The target is YneQ from Bacillales, shown as a sequence that may be one domain of the protein: MAFGIKKEELNLWKAVVASGEVALLTHYWYDERFPQYNTVTKAGCSNRQKLIRWGKSHGLKEEWLHERECFPHFDLIGKQEEEIVQIERKSNNAVLINGIK
The binder is an 85-residue minibinder, and its starting sequence was: MSAEAAEIFESMREFKEWLREELEEVISSGKRRDLEFDLELFDEDIEYQYKMIEKLAKLSGEEAEELKKLYEEILEIWKKFRKAQ

Modelled complex:
């Protein structure tokens, strides 16, 4: 997939987040401050405390949390994105929605 | 057309139709619970599309013009979507 989030991927991510599980969705993204990176992974969970605990296990600070009504989430980029996604592929503590497939 | 360009065209056409559907749904339903998140997400994707078009402008003038036209159509729908709020 050259770019763009698919409707089905976003809907699945939203459903898993709403269920109280941590869900990871990777999509193409550009920020001129980080021109070497072209993706971001949104890690969300409707249970704010569960998301904070999950984040702390990966070294994420609570204040990095984006508070969106139904979709509190972390935005992961760069090396942190790579490391966390690889860890979660093995551990299954989060659901990888994954446009990778 | 190259395989890479064909995938980009298809992705942008799918996004355009999805955005049009979302606009119709917002107007008809009046529901706004998750709209702020969706707006940020779509804005990020539209910004990335612009950067991809810049990158692909080196492929051919014909392909670049078609991508630019499609992008402008997406921006038109996006402007209507933002105003519908």
């Amino acid at each position: 997939m050259a770019f763009g989030i698919k409707k089905e991927e976003l809907n699945l991510w939203k459903a898993v987040v709403a269920s109280g599980e941590v869900a990871l969705l990777t999509h193409y993204w550009y920020d001129e401050r980080f021109p070497q990176y072209n993706t971001v992974t949104k890690a969300g969970c409707s249970n704010r405390q569960k998301l904070i605990r999950w984040g702390k296990s990966h070294g994420l600070k609570e204040e990095w949390l984006h508070e969106r009504e139904c979709f509190p989430h972390f935005d992961l980029i760069g090396k942190q994105e790579e490391e966390i996604v690889q860890i979660e592929r093995k551990s299954n503590n989060a659901v990888l929605i994954n446009g990778i497939k | 057309m190259s395989a890479e360009a064909a995938e980009i065209f298809e992705s942008m056409r799918e996004f355009k139709e999805w955005l049009r559907e979302e606009l119709e749904e917002v107007i008809s339903s009046g529901k706004r619970r998750d709209l702020e998140f969706d707006l940020e997400l779509f804005d990020e994707d539209i910004e990335y599309q612009y950067k991809m078009i810049e990158k692909l402008a080196k492929l051919s003038g014909e392909e670049a013009e078609e991508l630019k036209k499609l992008y402008e159509e997406i921006l038109e729908i996006w402007k209507k979507f933002r105003k519908a709020q």

No laboratory measurement stands behind what follows: the structures and the effects on binding were all predicted by a model.

The site on YneQ mixes greasy and charged surface. Its N-terminal segment offers Phe3 and Ile5, followed by a helix with Leu10, Trp13 and the lysines Lys7 and Lys14. Beside these lie His27, Tyr28, Trp29 and Tyr30, then Lys42, Arg68, Phe71 and His73. The starting binder met this surface with two helices. On the first, Ile8 and Met12 touched the target's Phe3, Trp18 lay against Ile5 and Leu10, and Glu21 formed a salt bridge with Lys7. On the second, Phe37, Leu41 and Tyr48 supplied most of the greasy contact, while Asp38, Glu40 and Glu44 paired with the target's Lys14, Arg68 and Lys42. Each step below changed one or two binder residues and was compared with the parent sequence, meaning the best design up to that point.

The first step was K51M. Lys51 sits on the second helix, where its side chain lay against the target's Tyr30. Predicted affinity for the target was maintained, so the parent sequence stayed as it was. Met51 rested on the same tyrosine. The long, flexible part of either side chain can probably cover that ring, leaving the lysine's charge with little to add.

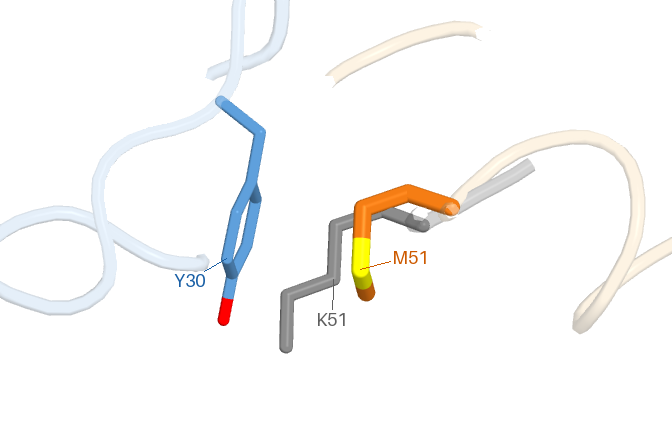
K51M, with the old side chain in gray, the new one in orange and the target's Tyr30 in blue. In every panel, a dashed line is a polar contact in that particular model; a bond that most other predictions lack is treated as absent in the text.

Next came L41F, in the middle of the second helix. Leu41 touched the target's Ile5, Leu10, His27 and the greasy part of Lys42. The model annotated this swap as an improvement over the parent sequence, and L41F was carried forward. Phe41 kept Ile5, Leu10 and His27 but gave up Lys42, while neighboring Phe37 gained a contact with Leu10. A larger, aromatic side chain probably fills this greasy patch better than leucine does.

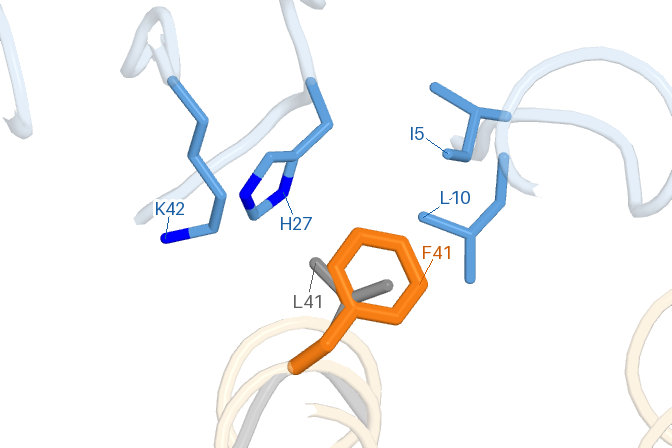
L41F beside the target's Ile5, Leu10, His27 and Lys42.

The third step paired E7I with Q49E. Glu7, near the start of the first helix, only grazed the target's Met1 and Ala2; Gln49, on the second helix, lay against Phe3. The interaction made by the double variant was predicted to lose a great deal of strength against the parent sequence, which was kept. The model could no longer place the binder with confidence, so there are no new contacts to read. A negative charge set against Phe3 is a plausible problem, but this pair cannot show which swap did the harm.

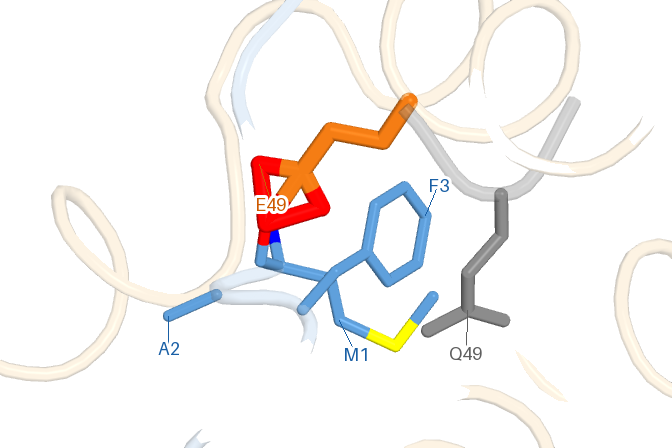
Q49E, with the target's Met1, Ala2 and Phe3 drawn.

Then E36A and F37D were made together at the start of the second helix. Glu36 lay along the target's Arg68. Phe37 reached much further, touching Leu10, Trp13, Lys14, Lys42, Arg68, Phe71 and His73. The double variant was judged likely to bind the target far less avidly than the parent sequence, so neither swap was kept. Ala36 had no steady contact, and Asp37 held only Phe71, partly through a hydrogen bond to its backbone. Losing so much greasy contact probably hurt, though the pair alone does not divide the blame.

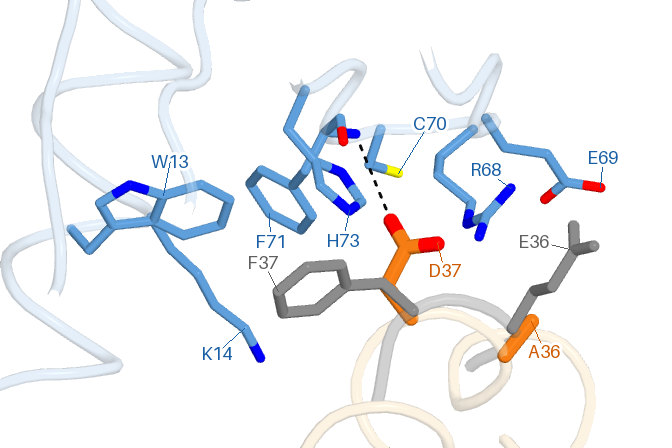
E36A and F37D, near the target's Trp13, Lys14, Arg68, Glu69, Cys70, Phe71 and His73.

The following step made F37D alone, with Glu36 left in place. In this model, the swap appeared to leave the binder worse at binding the target, though by less than the double variant had, and it was dropped. Asp37 formed a salt bridge with Arg68 and still touched Phe71, but its contacts with Leu10, Trp13 and His73 were gone. One new charge pair probably could not repay the loss of a broad aromatic contact.

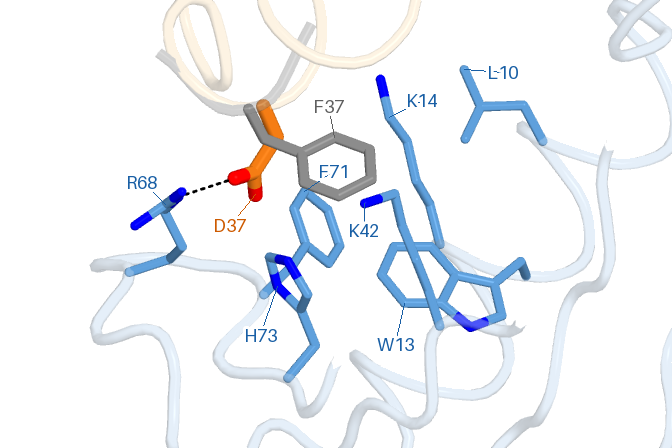
F37D on its own, with the target's Leu10, Trp13, Lys14, Lys42, Arg68, Phe71 and His73.

E21D and F41W came next. Glu21, on the first helix, formed a salt bridge with the target's Lys7; Phe41 was the residue brought in at the second step. Should both be adopted, the model expected the target to be held more weakly, and the parent sequence stood. Asp21, one carbon shorter, made no steady contact. Trp41 touched more than Phe41 had, adding Leu25 and Lys42, yet Phe37 lost its contacts with Leu10, Lys42 and Arg68. The bulkier ring may have crowded its neighbor, but the shortened acid could also have contributed.

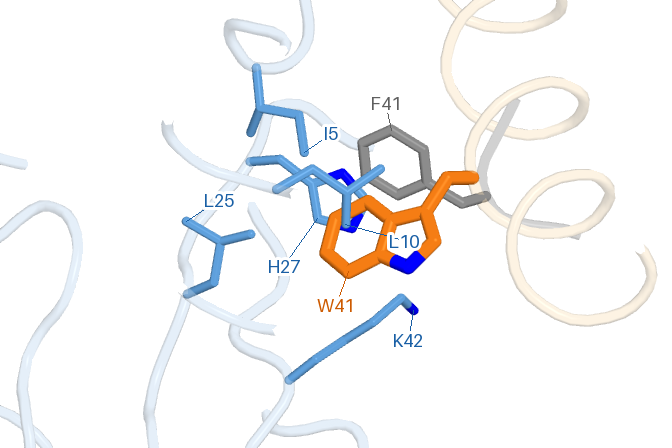
F41W among the target's Ile5, Leu10, Leu25, His27 and Lys42.

The next step returned to position 49 with Q49Y. Gln49 still lay against the target's Phe3. Logged prediction for Q49Y: affinity maintained, with no change to the parent sequence. Tyr49 only brushed Ala2 and Gly4, and Met12 let go of Phe3, while Phe41 picked up Leu25 and Lys42. These gains and losses may roughly cancel, and an uncharged side chain seems tolerable here.

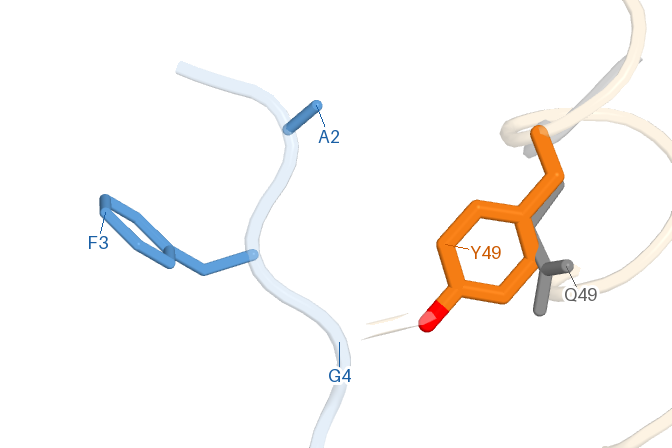
Q49Y, with the target's Ala2, Phe3 and Gly4.

Q49K then put a positive charge at the same place, again replacing the glutamine that touched Phe3. The model annotated a steep decline in affinity from the parent sequence, so Gln49 stayed. As with the pair containing Q49E, no reliable placement of the binder came out. Phe3 offers a charged group no partner, which may be why lysine fared so differently from tyrosine.

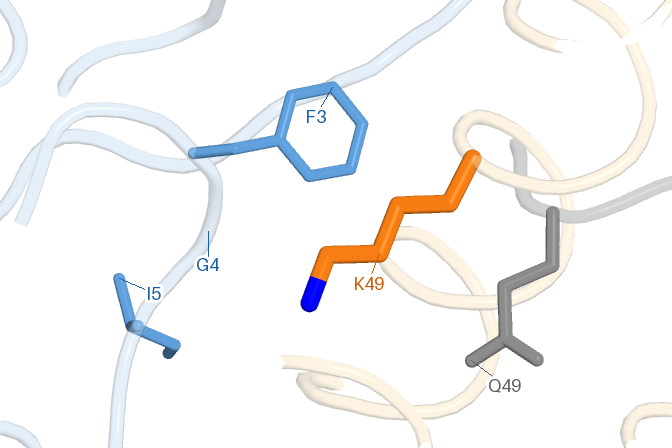
Q49K, with the target's Phe3, Gly4 and Ile5.

D45N changed a residue on the second helix whose side chain only skimmed the target's Phe3 and Gly4. The interaction made by this variant was predicted to gain strength over the parent sequence, and D45N joined L41F in the design. Asn45 made only slight contact with His27 and Tyr28, and Ile8 lost its touch on Phe3. The contacts do not explain the gain. Removing a negative charge that had no partner is one possible reason.

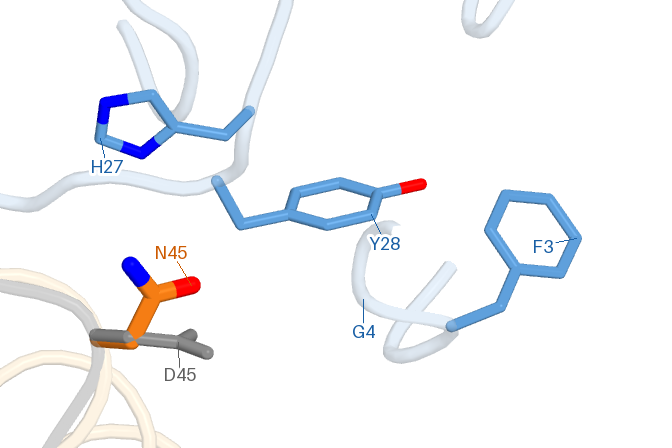
D45N, with the target's Phe3, Gly4, His27 and Tyr28.

E44A removed a busier acid. Glu44 touched the target's His27 and Trp29, hydrogen-bonded to His27 and formed a salt bridge with Lys42, but it also sat close to Asp75, which carries the same charge. The alanine variant was judged likely to bind about as well as the parent sequence, which was retained. Ala44 barely reached His27 and Tyr28. The lost attraction to Lys42 may have been offset by relief from Asp75.

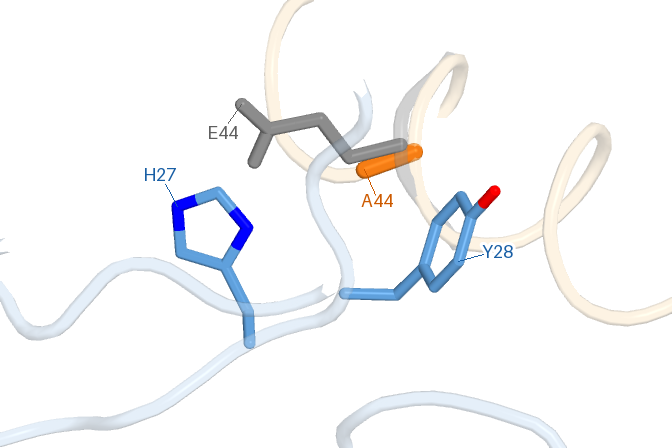
E44A, with the old binder laid onto the new pose and the target's His27 and Tyr28 drawn.

E7H went back to the start of the first helix, where Glu7 now had no steady contact with the target. In this model, the swap appeared to leave the binder no better or worse at binding, and it was not kept. His7 grazed Met1, and Ile8 regained Phe3. A side chain this loosely engaged probably has little influence.

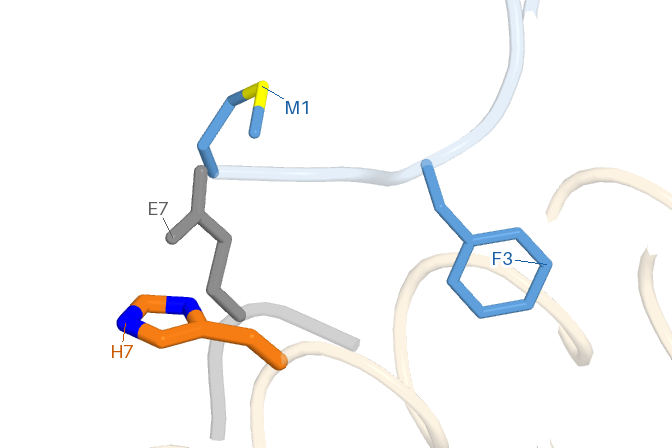
E7H near the target's Met1 and Phe3.

Y48R replaced an aromatic residue on the second helix that lay against the target's Tyr28, Trp29 and Tyr30. Should it be adopted, the target was expected to be held far more weakly, so Tyr48 remained. The binder shifted on the surface. Arg48 kept Trp29, hydrogen-bonded to the backbone of Tyr30 and formed a salt bridge with Asp31, but the salt bridge between Asp34 and Lys14 was lost. Arginine's new polar contacts probably did not make up for a missing ring in this aromatic cluster.

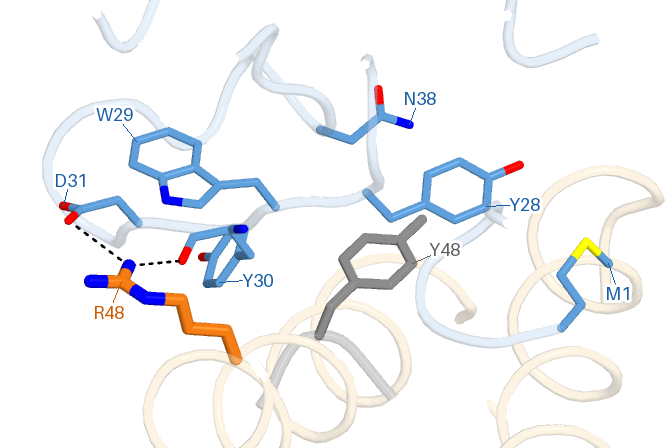
Y48R, with the target's Met1, Tyr28, Trp29, Tyr30, Asp31 and Asn38.

R33V and D38Q were tried together. Arg33, in the loop between the helices, touched the target's Cys70, and Asp38 formed a salt bridge with Lys14. Logged prediction for the pair: affinity maintained, parent sequence unchanged. Val33 made only light contact with Glu69 and Cys70, while Gln38 held Lys14 by a hydrogen bond. That bond may have stood in for the salt bridge.

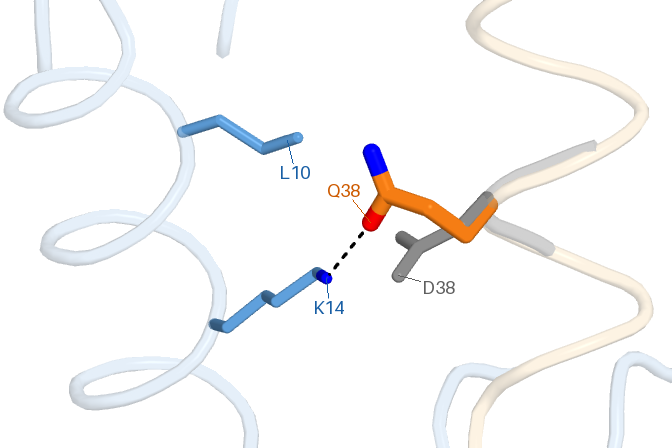
D38Q, with the target's Leu10 and Lys14.

E7G and D34P followed, also as a pair. Glu7 still had no steady contact; Asp34, in the loop, touched the target's Phe71 and formed a salt bridge with Lys14. The model annotated no departure from the parent sequence, and neither swap was carried forward. Neither Gly7 nor Pro34 had a steady contact. Nearby, Leu35 moved onto Phe71, and Lys51 and Met52 gained contacts at Tyr30, which may have compensated.

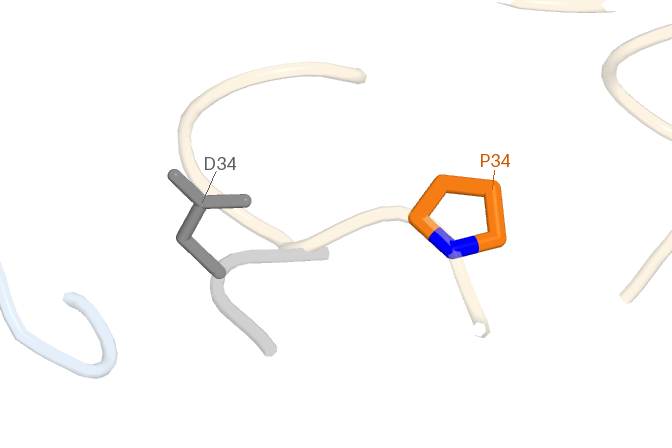
D34P, with the old binder laid onto the new pose and no target residue close enough to be drawn.

K51H and M52L changed two neighbors on the second helix. Lys51 lay against the target's Tyr30, while Met52 had no steady contact. The interaction made by this double variant was predicted to gain strength over the parent sequence, and both swaps were kept. His51 stayed on Tyr30 and Leu52 reached Phe3, although Glu14 lost its salt bridge with Lys6. The added greasy contact at Phe3 is a likely contributor, but the two swaps were never separated.

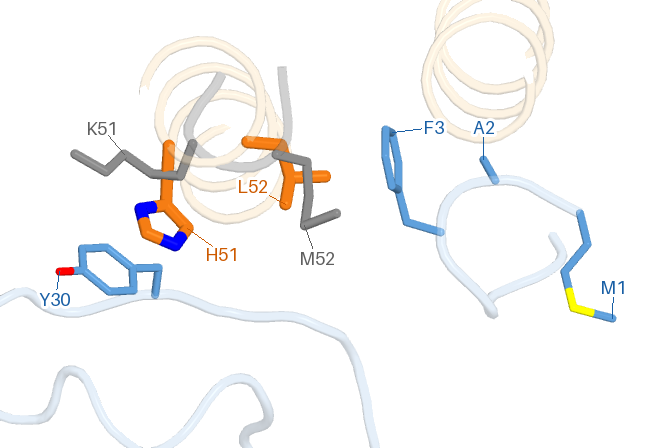
K51H and M52L, with the target's Met1, Ala2, Phe3 and Tyr30.

E47R reversed a charge on the second helix, at a position where Glu47 had no steady contact with the target. The variant was judged likely to bind about as well as the parent sequence, which stayed in place. Arg47 had no steady contact either, which fits the lack of a predicted effect.

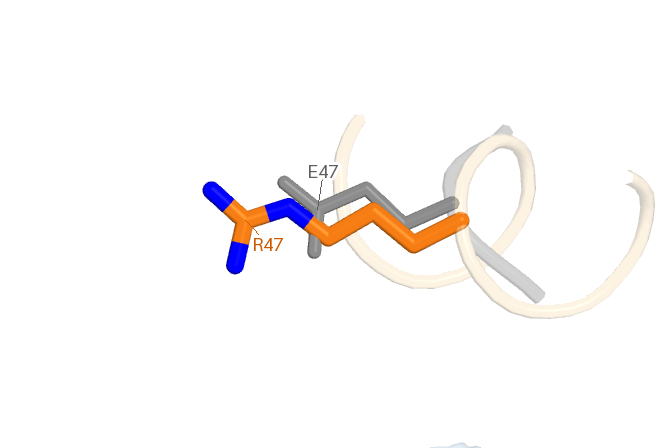
E47R, with no target residue close enough to be drawn.

The best design overall was therefore the one reached with K51H and M52L, which also carries L41F and D45N. It is predicted to bind far better than the starting sequence: MSAEAAEIFESMREFKEWLREELEEVISSGKRRDLEFDLEFFDENIEYQYHLIEKLAKLSGEEAEELKKLYEEILEIWKKFRKAQ

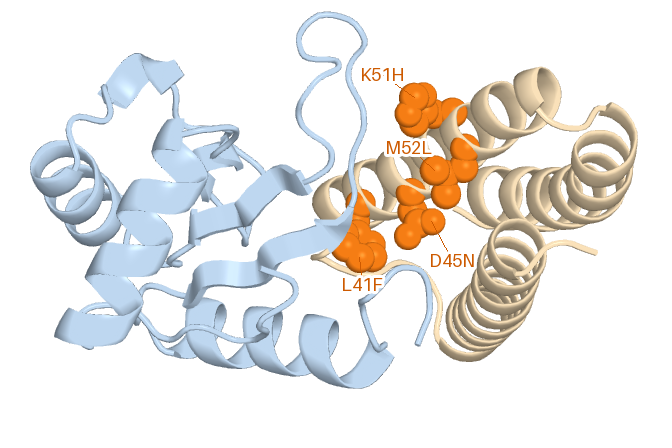
The whole final complex, with the target in pale blue, the binder in pale orange and the side chains that differ from the start as orange spheres.

For this target, the predictions favor a greasy, largely aromatic stripe along the binder's second helix. Position 37 wants a broad aromatic such as phenylalanine, spanning Leu10, Trp13, Phe71 and His73; aspartate there was predicted to cost affinity even with a new salt bridge. Position 41 favors phenylalanine over leucine. Tryptophan looks risky, though it was tested only alongside E21D. Position 48 wants tyrosine against Tyr28, Trp29 and Tyr30, and arginine was a poor substitute.

Around Phe3, the predictions favor uncharged side chains. At position 49, glutamine and tyrosine were about equal, lysine was strongly disfavored, and glutamate is suspect, although it came with E7I. Leucine at position 52 may help by reaching Phe3, but its share of the gain cannot be split from that of histidine at 51. Position 51 itself seems to need only something that can cover Tyr30.

The target's lysines and Arg68 suit acidic partners, yet single charge pairs looked replaceable: Glu44 could become alanine, and changes at Asp34 and Asp38 were tolerated within their pairs. An acid without a partner may even be a burden, as the gain from D45N hints. Above all, the predictions advise against trading a well-buried aromatic for a charge, or setting a charge against Phe3.